The starting design is a nanobody that sits against a transposase zinc-ribbon domain-containing protein from Reyranella soli, using all three CDR loops and a little of its framework. The structures and effects described here are predictions from a structural model, plausible but never checked by experiment.

Target sequence: MEQELNRRTREALAMFADEVSAHRYLERVLWPDGVRCPRCRSGSRVRKLNGASTRAGTYKCYGCRKMFSLLHGTVMSSSHVPAHKWLQAIYLTDGGTRPMRPYHLHRILDVSFKTASSMMRRICEE

Starting nanobody sequence: QVQLQESGGGLVQPGGSLRLSCAASGSTSSILRMGWYRQAPGKQRELVAAIFSFGSINYADSVKGRFTISRDNAKNTVYLQMNSLKPEDTAVYYCTARSLSGSGLYWGQGTQVTVSS

Residues are numbered sequentially along each chain, not by an antibody scheme. The binder's Phe52, Phe54 and Ser56, in CDR2, gather around the target's Tyr91, while Arg33 in CDR1 and Arg98 in CDR3 form salt bridges with the target's Asp94. Framework Leu47 rests on the target's loop from Gly95 to Thr97. Each candidate is built from and compared with the best design so far, called the reference.

What happens when the binder's CDR3 takes Leu100Gln and Gly104Ala? Predicted affinity is far lower. Leu100 lightly brushes a largely hydrophobic target patch that includes Leu26, Val29, Leu87 and Ile90, while Gly104 has no steady contact. The candidate cannot be placed reliably on the target. A polar amide may suit that patch poorly, or the loop may need glycine's flexibility.

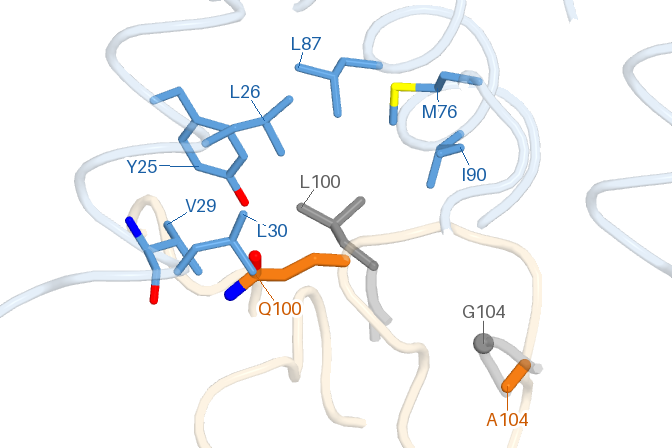
Leu100Gln and Gly104Ala near the target's Leu26, Val29, Leu87 and Ile90, with old side chains gray, new ones orange and target residues blue. Dashes in these pictures mark polar contacts in a single prediction; the text counts only contacts that most of the models share.

How does Ser53Asn in CDR2 fare? It comes out ahead in the prediction and becomes the reference. Both side chains hydrogen-bond to the target's Tyr25, and the binder's Gly102 loses a backbone bond to the target's Gly73. The longer amide may reach Tyr25 more comfortably, but the contacts show no clear cause.

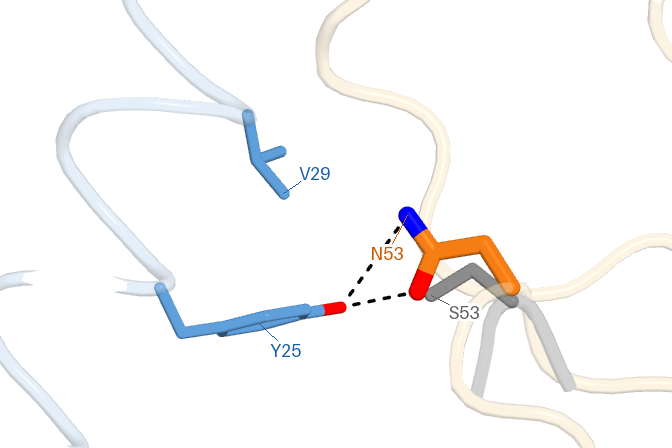
Ser53Asn beside the target's Tyr25 and Val29.

What do Asn58Lys and Tyr59Phe do together in CDR2? The pair is computed to be unfavorable and is dropped. Asn58 hydrogen-bonds to the target's Arg8 and Gly95 backbone, and Tyr59 grazes its Thr97. Neither replacement holds a steady contact, and the binder's Arg33 loses its salt bridge. Lysine cannot accept hydrogen bonds as asparagine does, and its charge may be unwelcome near Arg8.

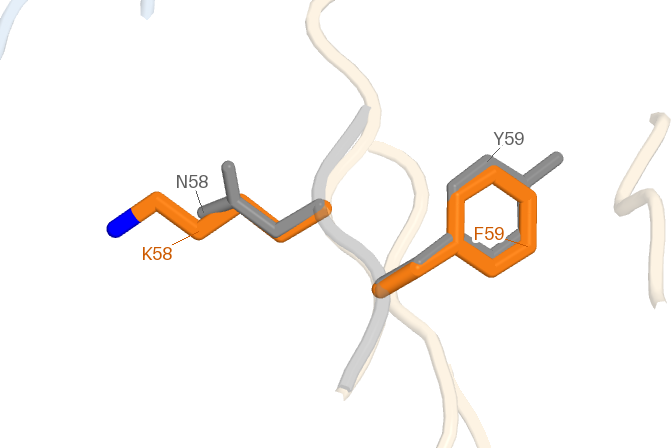
Asn58Lys and Tyr59Phe, with the old binder laid onto the new pose and no target residue close enough to draw.

And Arg33Leu in CDR1, combined with Tyr59Asn? This candidate falls behind in the prediction. Leucine still lies against the target's Asp94 but cannot make arginine's salt bridge, while position 59 stays at the edge of the target's Thr97. The lost charge pair is a plausible cause, though neither substitution is tested alone.

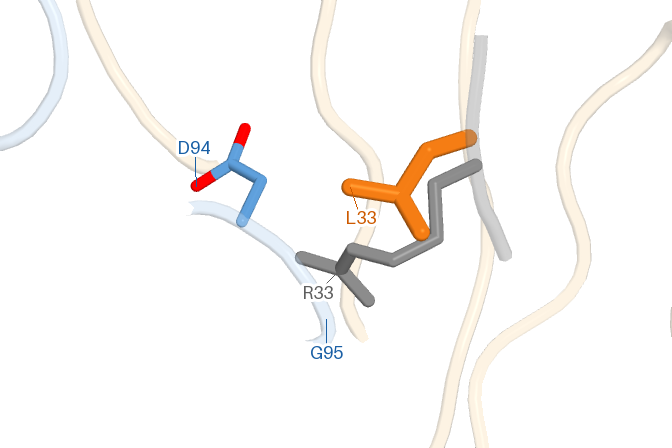
Arg33Leu beside the target's Asp94 and Gly95.

What is the effect of Ser29Asn in CDR1 with Arg98Lys in CDR3? It is predicted to be neutral, so the reference stays. Asn29 has only a loose touch on the target's Pro32, where serine nestles. Lys98 gives up the salt bridge to the target's Asp94 but hydrogen-bonds to its Thr93 and Ile90 backbone. The binder's Tyr37 and Arg45 gain polar contacts, which may offset the losses.

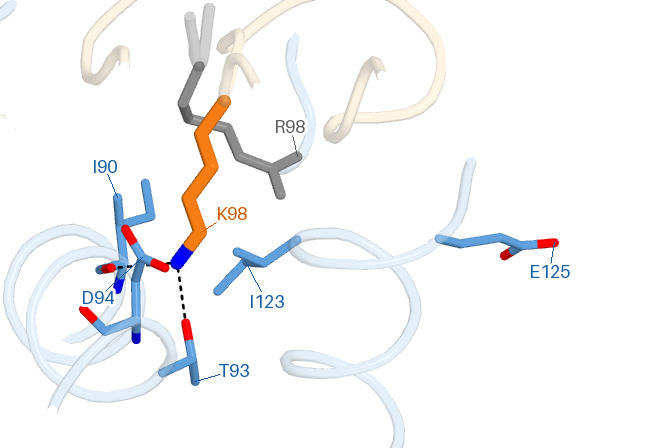
Arg98Lys among the target's Ile90, Thr93, Asp94 and Ile123.

Does Ser30Gly in CDR1 make a difference? Predicted affinity is essentially unchanged, and the substitution is not kept. Serine and glycine both merely skim the target's Val29 and Leu30, so the hydroxyl seems to contribute little.

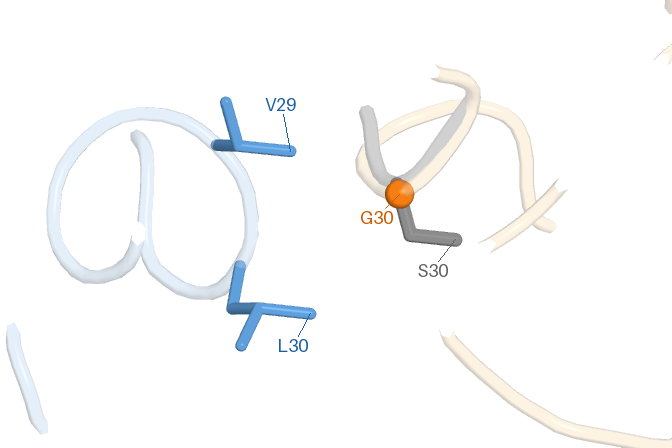
Ser30Gly near the target's Val29 and Leu30.

What comes of Gly102Arg in CDR3? It is predicted to be beneficial and joins the reference. Glycine hardly reaches the target's Gly73, whereas arginine lies along its Val75 and Arg122 and forms a salt bridge with its Glu125. The added surface and charge pairing apparently outweigh the like charge of Arg122.

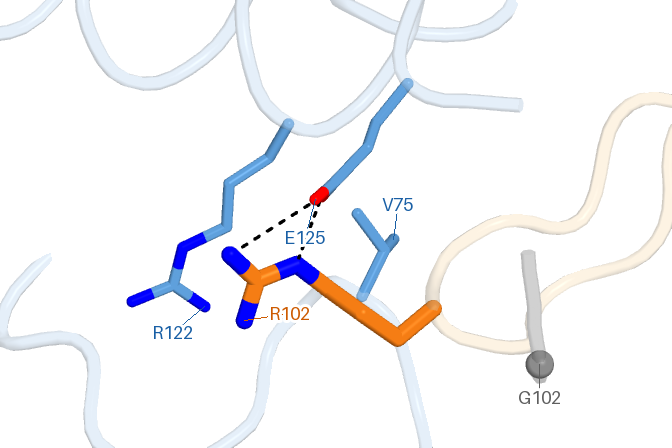
Gly102Arg with the target's Val75, Arg122 and Glu125, the old binder laid onto the new pose.

How does the design respond to Phe52Arg in CDR2 and Ser103Gly in CDR3? It lands far behind in the prediction. Arg52 still meets the target's Tyr91 and adds a hydrogen bond to its Asp94 backbone, but brings a positive charge near its Arg8. The binder's Asn53 and Ser56 lose contacts, while position 103 stays marginal. Repulsion and the missing aromatic ring are likely causes, although glycine could also loosen CDR3.

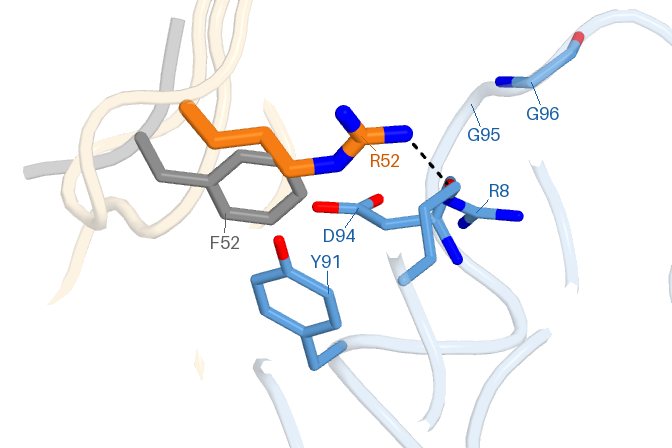
Phe52Arg among the target's Arg8, Tyr91 and Asp94.

What if Ser30Gly returns, now with Ser29Leu? Predicted affinity is higher, and both are carried forward. Position 29 still rests on the target's Pro32, and position 30 remains peripheral. Since Ser30Gly alone changes little in an earlier reference, leucine is the likelier contributor, perhaps because it suits proline's nonpolar ring.

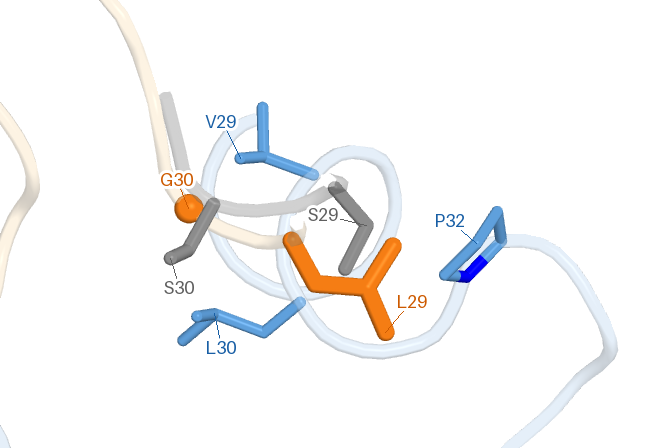
Ser29Leu and Ser30Gly beside the target's Val29, Leu30 and Pro32.

Where do Leu32Asn in CDR1 and Ser101Thr in CDR3 leave the design? They are predicted to be harmless but no help, and are set aside. Position 32 trades contact with the target's Ile90 for packing against its Tyr25 and Val29 and a hydrogen bond to Tyr25. Thr101, like serine, stays at the fringe. The binder's Asn53 loses Tyr25 and Arg33 loses its salt bridge, so gains and losses may cancel.

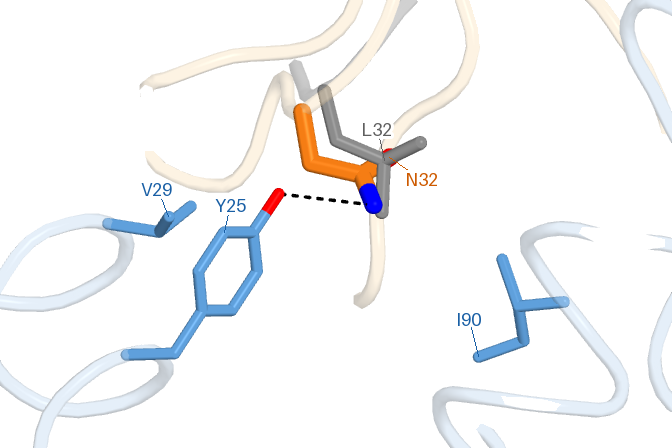
Leu32Asn among the target's Tyr25, Val29 and Ile90.

What does Arg98Lys do on its own? It is predicted to be strongly deleterious. Lysine keeps the salt bridge to the target's Asp94 and gains a hydrogen bond to its Thr93, but loses contact with Ile90 and the bond to the Ile123 backbone. Arginine's broad tip may bridge these sites better. Yet the same substitution is tolerated alongside Ser29Asn in an earlier reference, so its cost appears to depend on context.

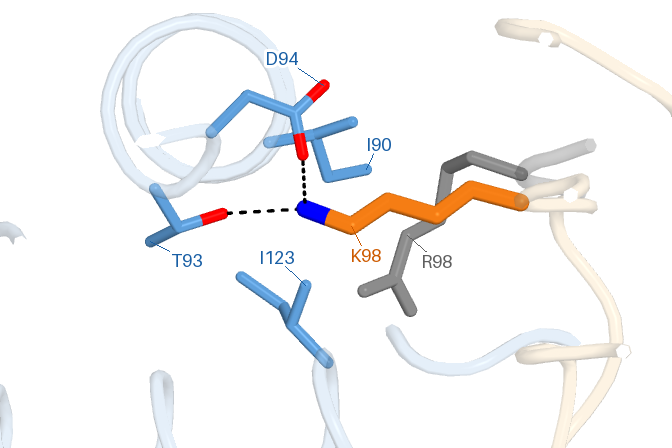
Arg98Lys beside the target's Ile90, Thr93, Asp94 and Ile123.

How about Leu32Asn paired with Ser56Ala in CDR2? This combination is computed to be favorable and becomes the reference. Asn32 again exchanges the target's Ile90 for a hydrogen bond to its Tyr25, and Ala56 sits against its Tyr91 as serine does. The binder's Asn53 moves its hydrogen bond to the target's Arg28, and Gly30 gains a backbone bond to the target's Val29. A methyl group may suit the Tyr91 ring, but neither substitution can claim the gain alone.

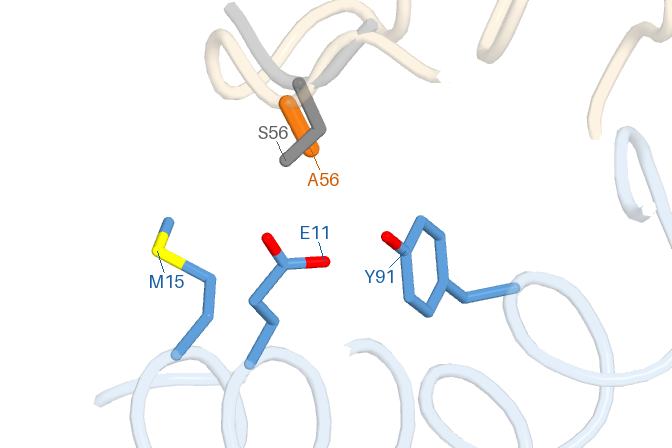
Ser56Ala near the target's Glu11, Met15 and Tyr91.

What follows from Asn58Gly? Predicted affinity is much lower. In this reference Asn58 hydrogen-bonds to the target's Arg7 and Gly95 backbone, and glycine keeps neither bond. The binder's Leu47 also slips off the target's Gly96 and Thr97, suggesting that the amide helps anchor this side of the interface.

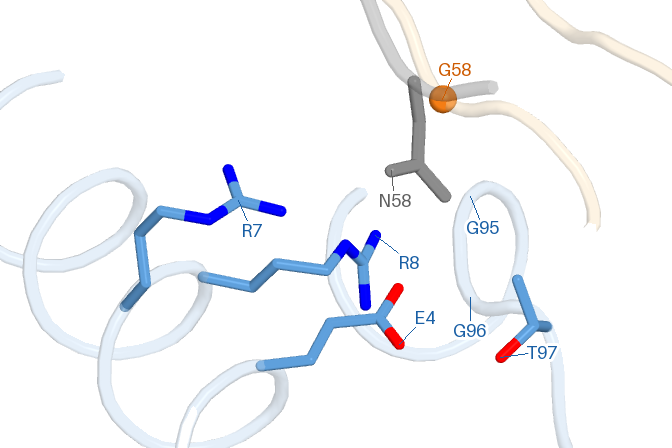
Asn58Gly near the target's Arg7, Arg8, Gly95 and Thr97.

What happens with Phe52Arg and Phe54Leu together? The prediction puts this candidate far behind. In the reference, both rings press on the target's Tyr91, and Phe54 also covers its Met15, Phe16 and Tyr25. With both replaced, no dependable binding arrangement emerges, which fits a need for aromatic bulk here without showing which ring matters more.

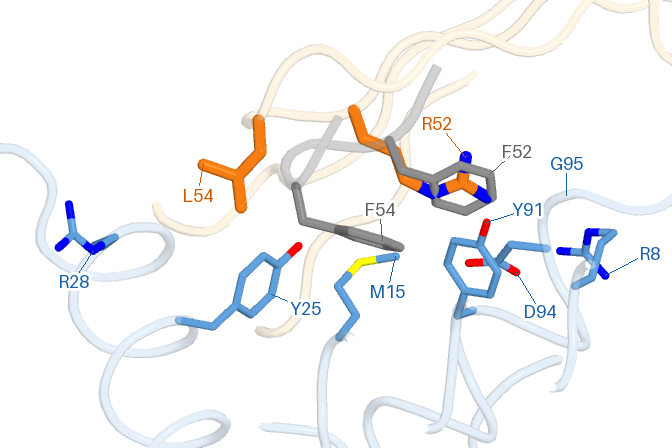
Phe52Arg and Phe54Leu near the target's Arg8, Met15, Tyr25 and Tyr91.

And Phe54Leu with Arg102Gly? The pair is predicted to be very harmful. The smaller leucine retains the target's Met15 and Tyr25 but loses its Phe16 and Tyr91. Gly102 makes a backbone bond to the target's Gly73 in place of arginine's packing and salt bridge. Reversing an earlier gain probably explains part of the drop, so leucine's share is uncertain.

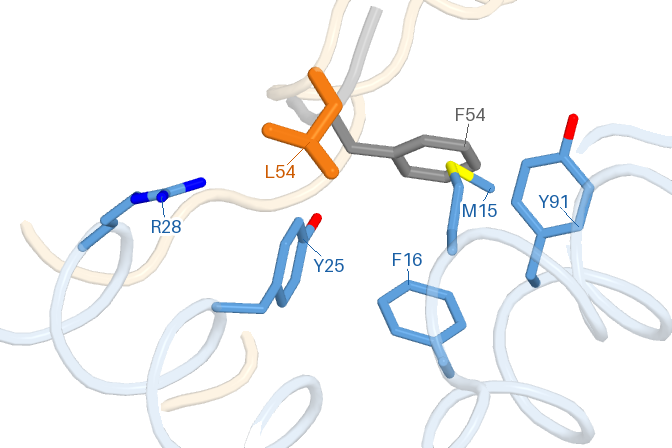
Phe54Leu among the target's Met15, Phe16, Tyr25 and Tyr91.

Does Tyr59Arg alter the picture? It is computed to be unfavorable. Either side chain only grazes the target's Thr97, so direct contacts do not explain the result. The binder's Asn53 loses its bond to the target's Arg28, which may reflect an indirect shift in CDR2.

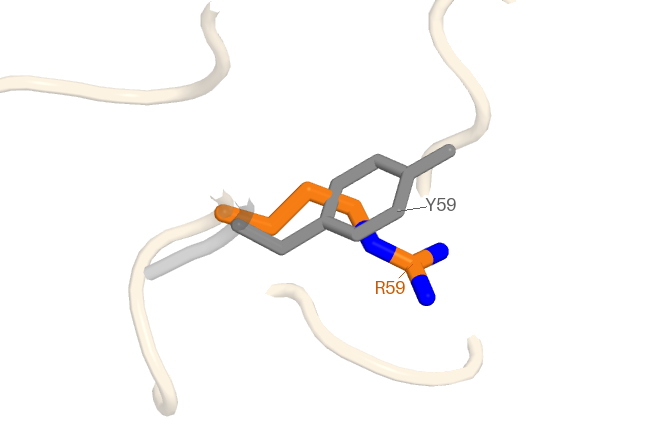
Tyr59Arg, with no target residue close enough to draw.

How does Ser101Arg perform? Predicted affinity is lower. Serine lightly touches the target's loop from Gly73 to Val75, whereas arginine leans on its Leu30 and finds no acidic partner. The binder's Gly30 loses its backbone bond and Arg33 its salt bridge, so the bulky side chain may nudge CDR1 out of place.

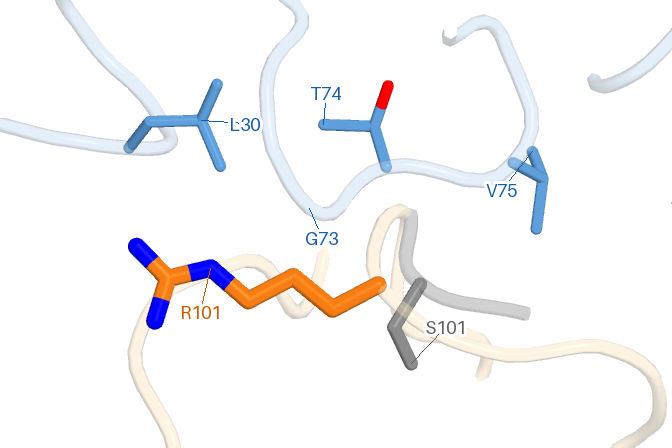
Ser101Arg near the target's Leu30, Gly73, Thr74 and Val75.

What is the result of Asn32Ser? It comes out behind in the prediction. Serine scarcely reaches the target's Tyr25 and loses asparagine's hydrogen bond to it, probably because it is too short. The binder's Asn53 and Arg102 also lose contacts.

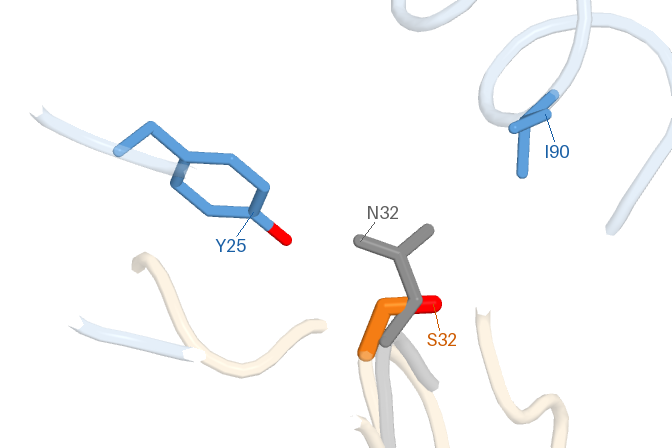
Asn32Ser near the target's Tyr25 and Ile90.

The best design overall carries Ser29Leu, Ser30Gly, Leu32Asn, Ser53Asn, Ser56Ala and Gly102Arg. Its predicted affinity is far higher than the starting design's, and its interface is modelled with confidence.

Final nanobody sequence: QVQLQESGGGLVQPGGSLRLSCAASGSTLGINRMGWYRQAPGKQRELVAAIFNFGAINYADSVKGRFTISRDNAKNTVYLQMNSLKPEDTAVYYCTARSLSRSGLYWGQGTQVTVSS

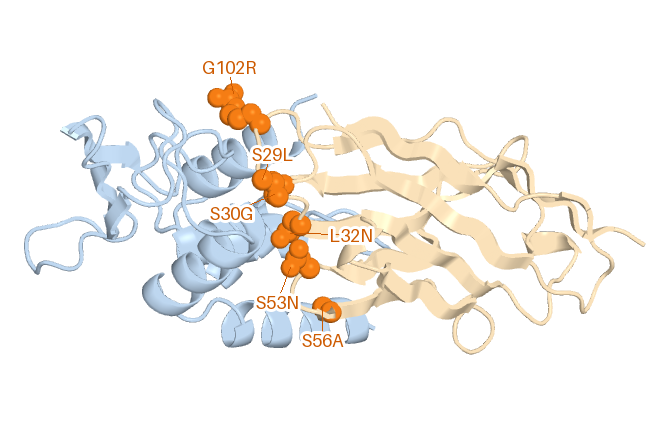
The whole final complex, with the target pale blue, the binder pale orange and side chains that differ from the start as orange spheres.

Against this target, the predictions favor aromatic rings at binder positions 52 and 54, with a small residue at 56, around the target's Tyr91. They favor asparagines at 32, 53 and 58, hydrogen-bonding to the target's Tyr25, Arg28, and Arg7 and Gly95 respectively. Arginines at 33 and 98 pair with the target's Asp94, and one at 102 reaches its Glu125. Leucine appears to suit positions 29 and 100, beside nonpolar target surfaces, although that evidence comes from paired substitutions.

The predictions discourage shortening the asparagines at 32 and 58, and treating lysine as a safe stand-in for Arg98. Added positive charge is favored where it finds an acidic partner, but candidates that place it at 52, 58, 59 or 101 all come out behind.